The starting design is a nanobody against an SCP2 domain-containing protein from Sulfolobaceae.

Target sequence: MSLKDKLRELFESIDMKSLEDLPKKGLKIGINFGNDHITVFLDRSKTSIVENKLDNLDNEIITDEESLNQLLEGKVSLIDLIMQGKLYISGKLSNLLKLVNVFKAKSISLGFEGSSLYDVLKAVFEGICNKNEEILRQIRNFNATFQFSDFEGSVCCLIIDRGKFIVKDGKCEGKPTASISAEREVWNKIFNGEESVGTVAMNGEAKIEGNLIQAFKLKTIIDKIF

Starting nanobody: EVQLQASGGGLVQAGGSLRLSCAASGSFSRIISSAWYRQSPGKERELVAKSYSGSTEYADSVKGRFTISNDAAKNTVDLQMNSLKPEDTAVYYCNAVFIVYRGGQYVPEDVWGQGTQVTVSS

The predicted pose of the binder on its target:
Amino acid sequence: MSLKDKLRELFESIDMKSLEDLPKKGLKIGINFGNDHITVFLDRSKTSIVENKLDNLDNEIITDEESLNQLLEGKVSLIDLIMQGKLYISGKLSNLLKLVNVFKAKSISLGFEGSSLYDVLKAVFEGICNKNEEILRQIRNFNATFQFSDFEGSVCCLIIDRGKFIVKDGKCEGKPTASISAEREVWNKIFNGEESVGTVAMNGEAKIEGNLIQAFKLKTIIDKIF
Amino acid sequence: EVQLQASGGGLVQAGGSLRLSCAASGSFSRIISSAWYRQSPGKERELVAKSYSGSTEYADSVKGRFTISNDAAKNTVDLQMNSLKPEDTAVYYCNAVFIVYRGGQYVPEDVWGQGTQVTVSS
């Protein structure tokens, strides 16, 4: 069975109930693998697939055939491939996170569930944001540190310096520009696509201390990814 | 190595139209963003139009007159320019971000084409 046939079977077999959380206009996802590609159209009522290269995609996945096959067989996660440089992804991760139950039903792992706060933030900021020219342009003159924690001992430091993101395990050196704390369950809901970052911030489910103006700037960057 | 080649410039009367085309060549996986910039004598290069992730963005001075379009099958980025004005006179440059496979990894590469002159006479 070819990779195109595996992808076609995956998307055409989706239970319509699994698509309830998608935007009303649906999603248009491009998957490029080696010299091949497909475009998948998903909405709340149906799935359709074409083999044409199309423009104006909501998300695009660019990888090779071996990496895609390992992902579809459940041997690696999406995060693993991103961190290895074997997969490039564009568009909002929230679109893919809305499909997490579809992927789980097919034994496909995004790699967010069960991952540490550090692993997820490193993949998001170092693996994705550092390869996004639009985001890098926004932080060119922005220098700050942000401490992320849950209430169960996990802590990591996001450093924005000289036009790039660095994520370190453990507390920031010195006083961070701002600290963001939330229950582990809240972080897990974000990583599983069950809640948006915007909703968490509006509902007060995250505690933000320090420079709130600079924390808001970080939120605007995160909103482009989530 | 990836390259961009712009074409379609020239001399046109005010109120006229031109279509600029930018063709990509070389070894790459995808173009994920594309743009047209322009530079008038004595001025800085300014964004005219940008296409990225299903969105388009236009400079205020060209909205409603210019349209950026992509053709993924041909790897081209076009700028349709209608209702041209003398102040649109400039050298126009295309720009794109490519995803290339280099050193065992997929990485973005920001590429600029050579300029093409557009002159709008009164």

Residues are numbered sequentially along each chain, without an antibody scheme. All structures and binding outcomes here are computed estimates, not measurements.

The nanobody's CDR3 lies across target strand residues Ile62, Thr63 and Tyr88, the Gly85–Lys86 loop and helical Lys131. In CDR1, Arg30 forms a salt bridge with target Glu60. In CDR2, Lys50 and Tyr52 meet target Glu134, while framework Ala72 touches target Lys53 and Asp55. Each mutant is compared with the template, the best nanobody so far.

## Mutant 1

Do Tyr52 to Gly, Ser53 to Arg and Tyr106 to Lys leave binding intact?

Prediction: No, they impair it severely, and no reliable pose emerges. In the template, Tyr52 rests on target Glu134, Ser53 grazes the target, and Tyr106 packs against target Ile62, Thr63 and Lys86. Removing both rings plausibly costs too much packing.

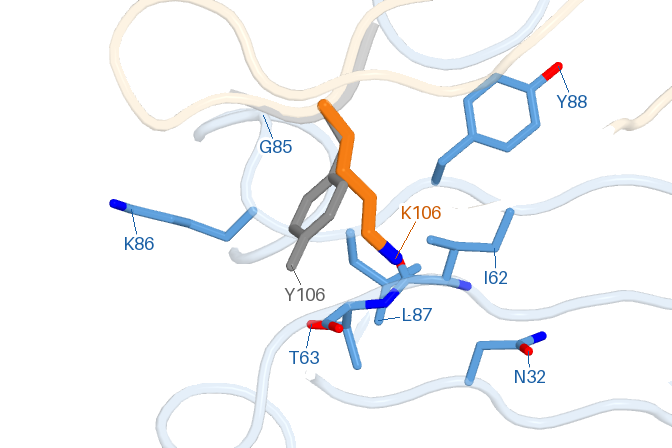
Tyr106 to Lys, overlaid on the template's pose near target Ile62, Thr63 and Lys86, with the old side chain gray, the new orange and target residues blue. In every panel, a dashed line is a polar contact in that particular model; the discussion ignores those that don't recur across predictions.

## Mutant 2

What affinity change is expected from Tyr106 to Asp with Pro108 to Leu?

Prediction: A large decrease, again without a credible pose. Aspartate would put a charge where a ring covers greasy target Ile62. Leucine may also loosen CDR3 where proline meets target Lys131.

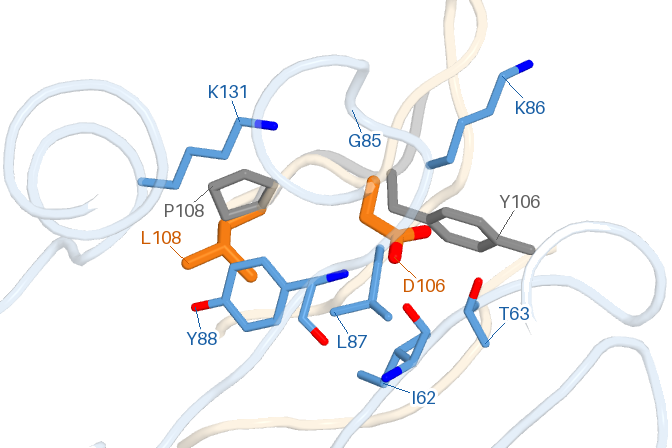
Tyr106 to Asp and Pro108 to Leu, overlaid on the template's pose near target Ile62 and Lys131.

## Mutant 3

Are Ser53 to Glu, Tyr101 to Arg and Tyr106 to Phe positive, negative or null for affinity?

Prediction: Positive, most likely. Glu53 gains a hydrogen bond to the backbone of target Gly91. Arg101 forms a salt bridge with target Asp64, where tyrosine only brushed Lys86. Phe106 gives up the hydroxyl's hydrogen bonds but keeps the ring's packing and its backbone bond to target Gly85. Credit cannot be divided, and all three enter the template.

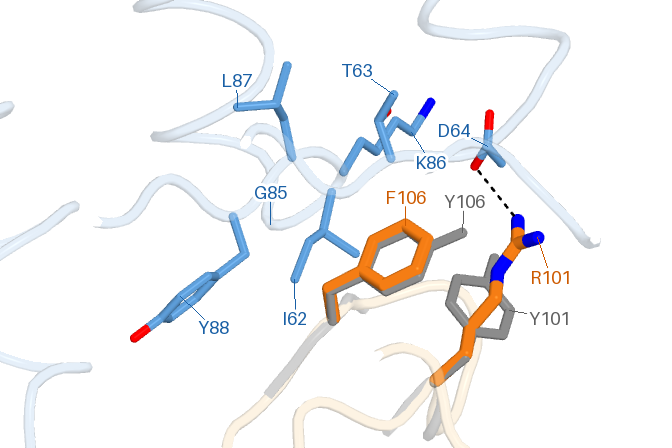
Tyr106 to Phe and Tyr101 to Arg near target Ile62, Asp64 and Lys86.

## Mutant 4

How would Glu53 to Ser with Gly54 to Ala change engagement with the target?

Prediction: They leave it about the same. The bond to target Gly91 disappears, and both new CDR2 residues merely skim target Asn56 and Leu57. That bond seems dispensable, though the template stays as it is.

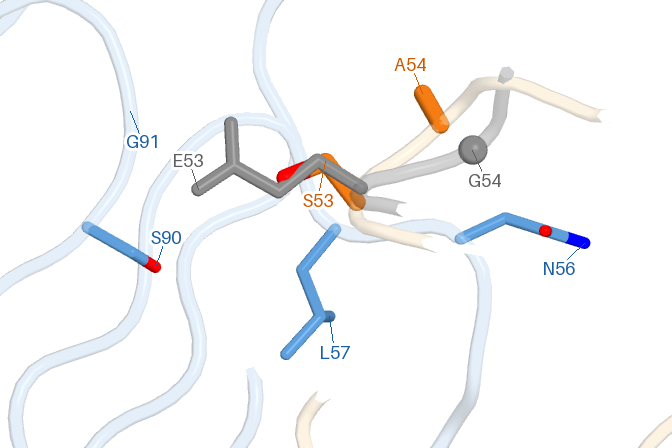
Glu53 to Ser and Gly54 to Ala near target Asn56, Leu57 and Gly91.

## Mutant 5

Do Lys50 to Tyr and Tyr52 to Asp undermine what the template does well?

Prediction: Yes, badly. Tyr50 packs on target Arg137 but forfeits the salt bridge to Glu134. Asp52 sets a negative charge beside that same glutamate, replacing a ring that covered it and, in this template, hydrogen-bonded to target Asn132. Attraction probably turns to repulsion.

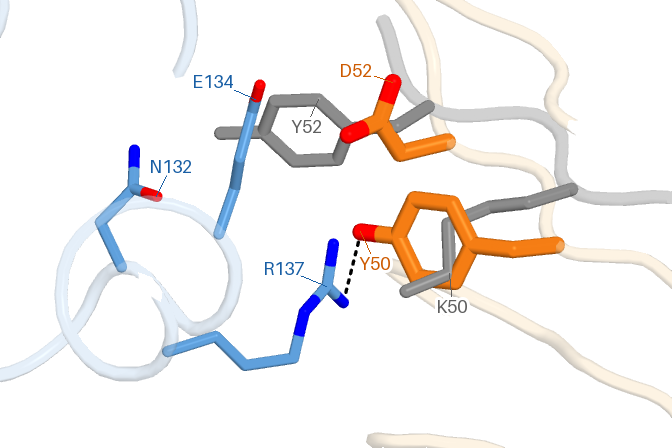
Lys50 to Tyr and Tyr52 to Asp near target Asn132, Glu134 and Arg137.

## Mutant 6

Do Ser29 to Asn, Gly54 to Asp and Gly104 to Arg reduce affinity?

Prediction: Yes, it seems to fall sharply. Asn29 trades a backbone bond to target Asn32 for contact with Ile62, and Asp54 finds no lasting partner. Arg104 forms salt bridges with target Asp64 and Glu66 but sits near positive Lys86. That repulsion, or the framework's lost contacts with target Lys53 and Asp55, may outweigh the gains.

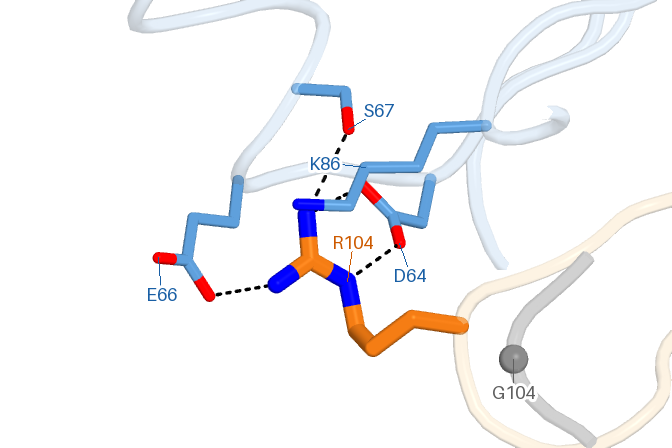
Gly104 to Arg near target Asp64, Glu66 and Lys86.

## Mutant 7

Does binding survive Tyr52 to Ser with Ile99 to Phe?

Prediction: No, it suffers greatly, and the model finds no dependable pose. Serine cannot cover target Glu134 as tyrosine does, and phenylalanine may be too bulky where CDR3's Ile99 fits against target Ile62 and Tyr88.

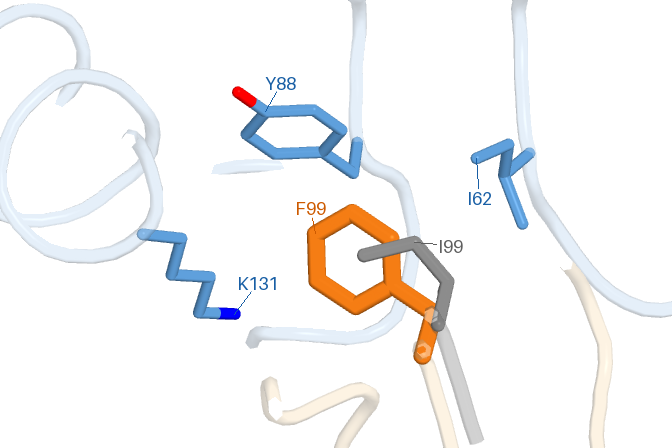
Ile99 to Phe near target Ile62 and Tyr88.

## Mutant 8

What is the expected affinity change for Ser29 to Asp with Tyr52 to Phe?

Prediction: A steep decrease. Phe52 still packs on target Glu134 but lacks the hydroxyl that bonds to Asn132. Asp29 loses the backbone bond to target Asn32 and brings charge against Ile62. Arg101 also loses its salt bridge, so the hydroxyl is only one suspect.

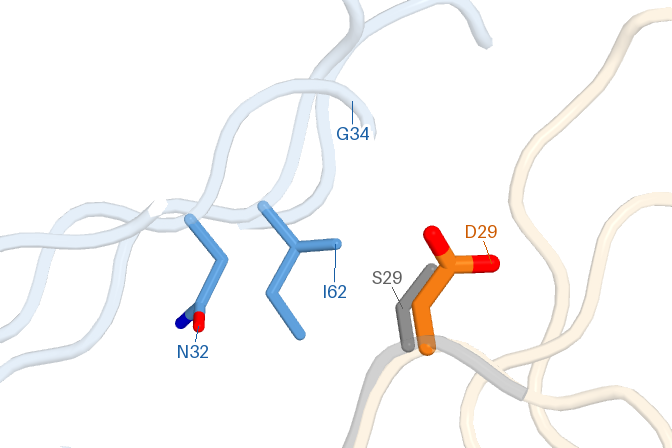
Ser29 to Asp near target Asn32 and Ile62.

## Mutant 9

How do Ile32 to Gln and Gly104 to Asp rate for affinity?

Prediction: Positive, most likely. In CDR1, isoleucine only packed on target Tyr88, whereas glutamine's amide hydrogen-bonds to it and to the backbones of target Lys131 and Glu133. Asp104 forms a salt bridge with target Lys86, which glycine hardly reached. Both appear to supply missing polar partners, and both join the template.

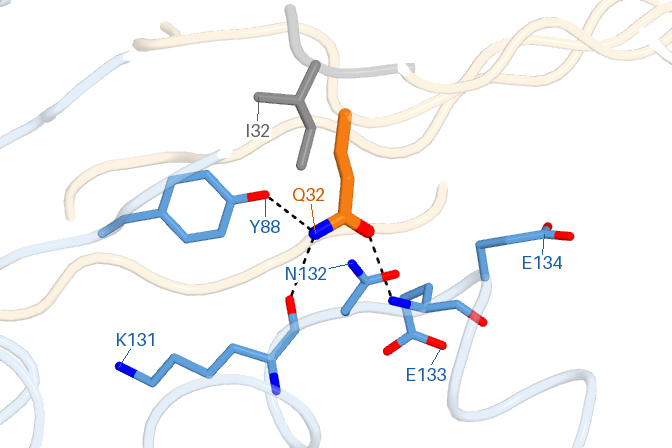
Ile32 to Gln near target Tyr88, Lys131 and Glu133.

## Mutant 10

How would Ser29 to Asn with Arg30 to Gly alter engagement?

Prediction: They strengthen it. Asn29 keeps the backbone bond to target Asn32, while Gly30 surrenders the salt bridge to target Glu60 and most packing. Elsewhere, Ala72, Ile99 and Phe106 regain contact with target Lys53, Ile62 and Asp64, respectively. The local contacts do not explain the gain, though a smaller residue may let the nanobody settle better. Both mutations carry forward.

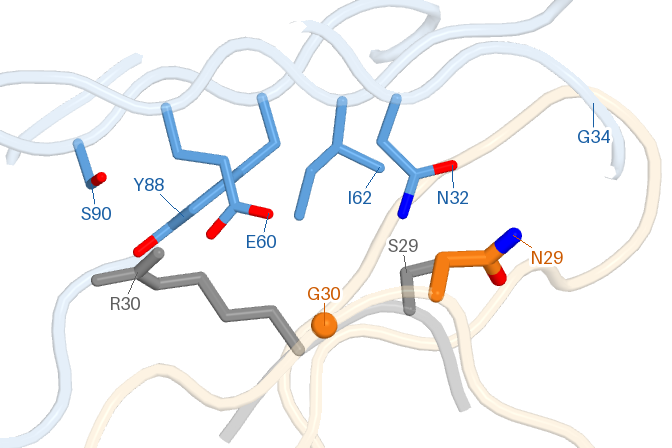
Ser29 to Asn and Arg30 to Gly near target Asn32, Glu60 and Ile62.

## Mutant 11

Do Glu53 to Met and Arg101 to Trp undercut the template's strengths?

Prediction: No, the mutant keeps pace. Met53 swaps the bond to target Gly91 for packing on Leu57, Asp58, Asn59 and Ser90. Trp101 swaps the salt bridge to target Asp64 for packing on Lys86. These exchanges seem to balance, and the template is unchanged.

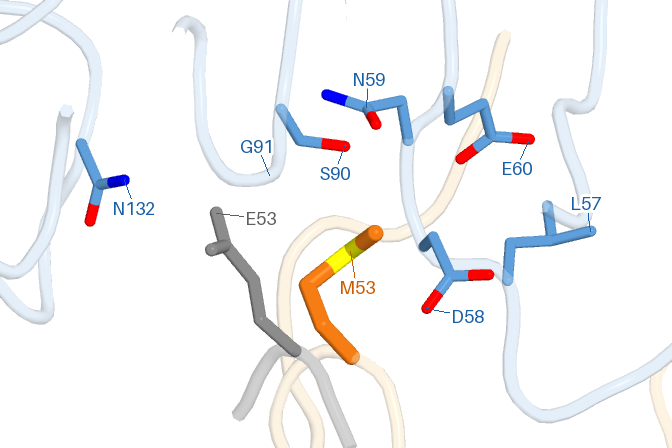
Glu53 to Met near target Leu57, Asn59 and Ser90.

## Mutant 12

Do Gln32 to Asn, Gln105 to Ser and Pro108 to Gln lower affinity?

Prediction: Yes, it seems to drop greatly. The shorter asparagine still bonds to target Tyr88 but misses the backbones of Lys131 and Glu133. Ser105 loses the bond to target Gln84. Gln108 takes over those missed backbone bonds, yet Phe106 loses contacts, suggesting that CDR3 shifts without its proline.

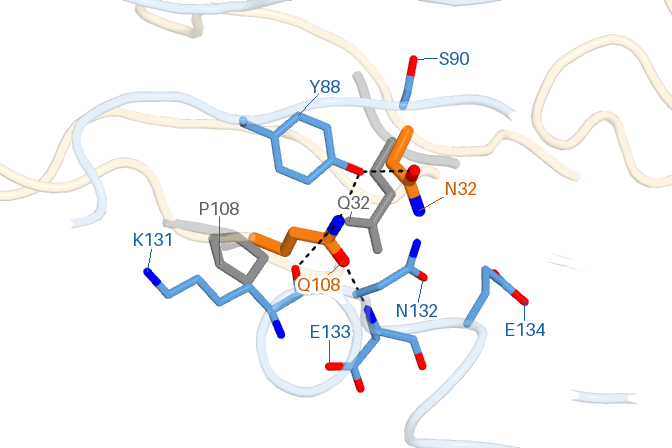
Gln32 to Asn and Pro108 to Gln near target Tyr88, Lys131 and Glu133.

## Mutant 13

Do Asp104 to Gly, Gln105 to Ser and Pro108 to Arg preserve binding?

Prediction: No, they impair it heavily. Gly104 gives up what is now a packing contact with target Lys86, and Ser105 again misses target Gln84. Arg108 still touches target Lys131, but Phe106 loses its backbone bond there, consistent with a loosened loop.

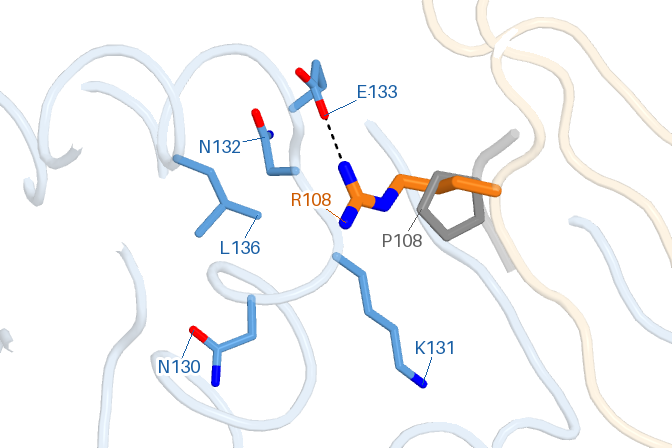
Pro108 to Arg near target Lys131 and Glu133.

## Mutant 14

What affinity change is expected from Glu53 to Gly, Phe106 to Tyr and Pro108 to Gly?

Prediction: A large decrease. Gly53 loses the bond to target Gly91. Tyr106 bonds to the backbone of target Thr63 but lets go of Asp64 and Lys131, and Gly108 scarcely reaches the target. Tyrosine is compatible with the starting pose, so flexibility from the two glycines may matter more.

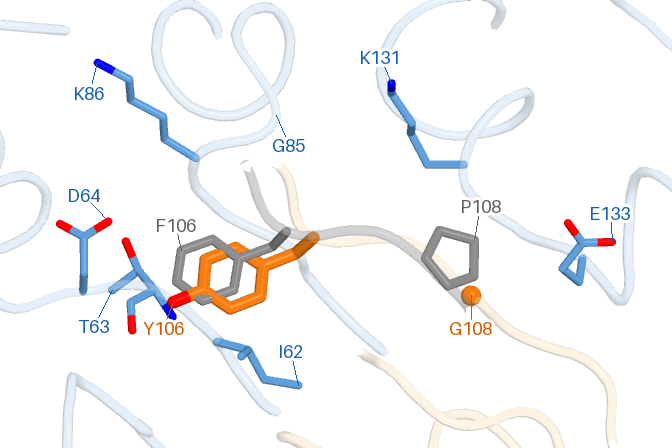
Phe106 to Tyr and Pro108 to Gly near target Thr63, Asp64 and Lys131.

## Mutant 15

Are Tyr52 to Leu and Pro108 to Leu positive, negative or null for affinity?

Prediction: Strongly negative, most likely. The leucines keep packing on target Glu134 and Lys131, respectively, but Leu52 loses both packing and hydrogen bonding with target Asn132. Asp104 and Phe106 also shed contacts. Hydrophobic bulk apparently cannot stand in for this pair.

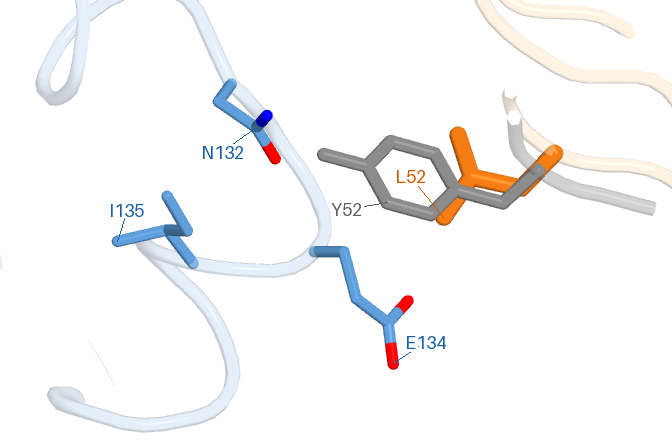
Tyr52 to Leu near target Asn132 and Glu134.

## Mutant 16

How would Gln32 to Ile, Tyr52 to Met and Phe106 to Val affect engagement?

Prediction: They weaken it drastically, leaving no trustworthy pose. Isoleucine and methionine cannot reproduce the side-chain hydrogen bonds to target Tyr88 and Asn132, and valine is probably too small to span target Ile62 through Asp64 and Lys86.

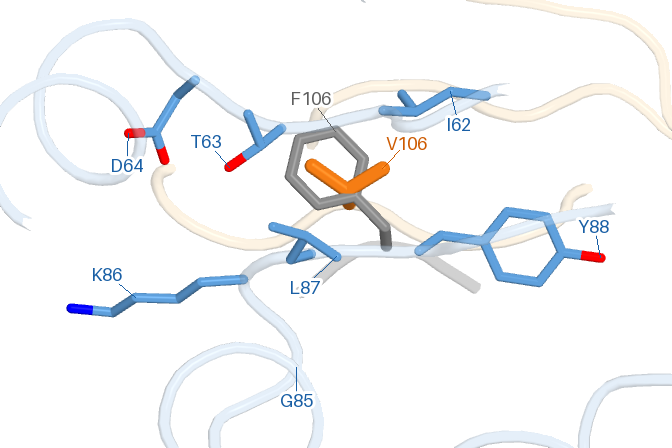
Phe106 to Val near target Ile62, Asp64 and Lys86.

## What this target wants

The best design is mutant 10, with a confidently modelled interface and far better predicted binding than the start. It carries Ser29 to Asn, Arg30 to Gly, Ile32 to Gln, Ser53 to Glu, Tyr101 to Arg, Gly104 to Asp and Tyr106 to Phe.

Final nanobody: EVQLQASGGGLVQAGGSLRLSCAASGSFNGIQSSAWYRQSPGKERELVAKSYEGSTEYADSVKGRFTISNDAAKNTVDLQMNSLKPEDTAVYYCNAVFIVRRGDQFVPEDVWGQGTQVTVSS

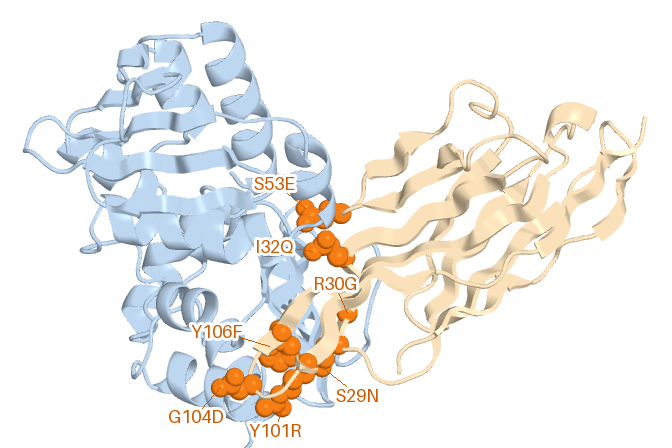
The final complex, with the target pale blue, the nanobody pale orange and side chains that differ from the start as orange spheres.

Because mutations always come in groups, individual roles remain inferences. The predictions favor an aromatic ring at nanobody position 106 over target Ile62 and Lys86, supported by Ile99 and a rigid Pro108. They favor Tyr52 against target Asn132 and Glu134, with positive Lys50 alongside, and glutamines at 32 and 105, long enough to reach the target's backbone. Asp104 suits target Lys86. Nanobody positions 53 and 101 tolerate varied chemistry, and glycine can serve at 30.

The predictions argue against replacing Tyr52 or Pro108, placing small or charged residues at 106, and introducing like charges beside target Glu134 or Lys86.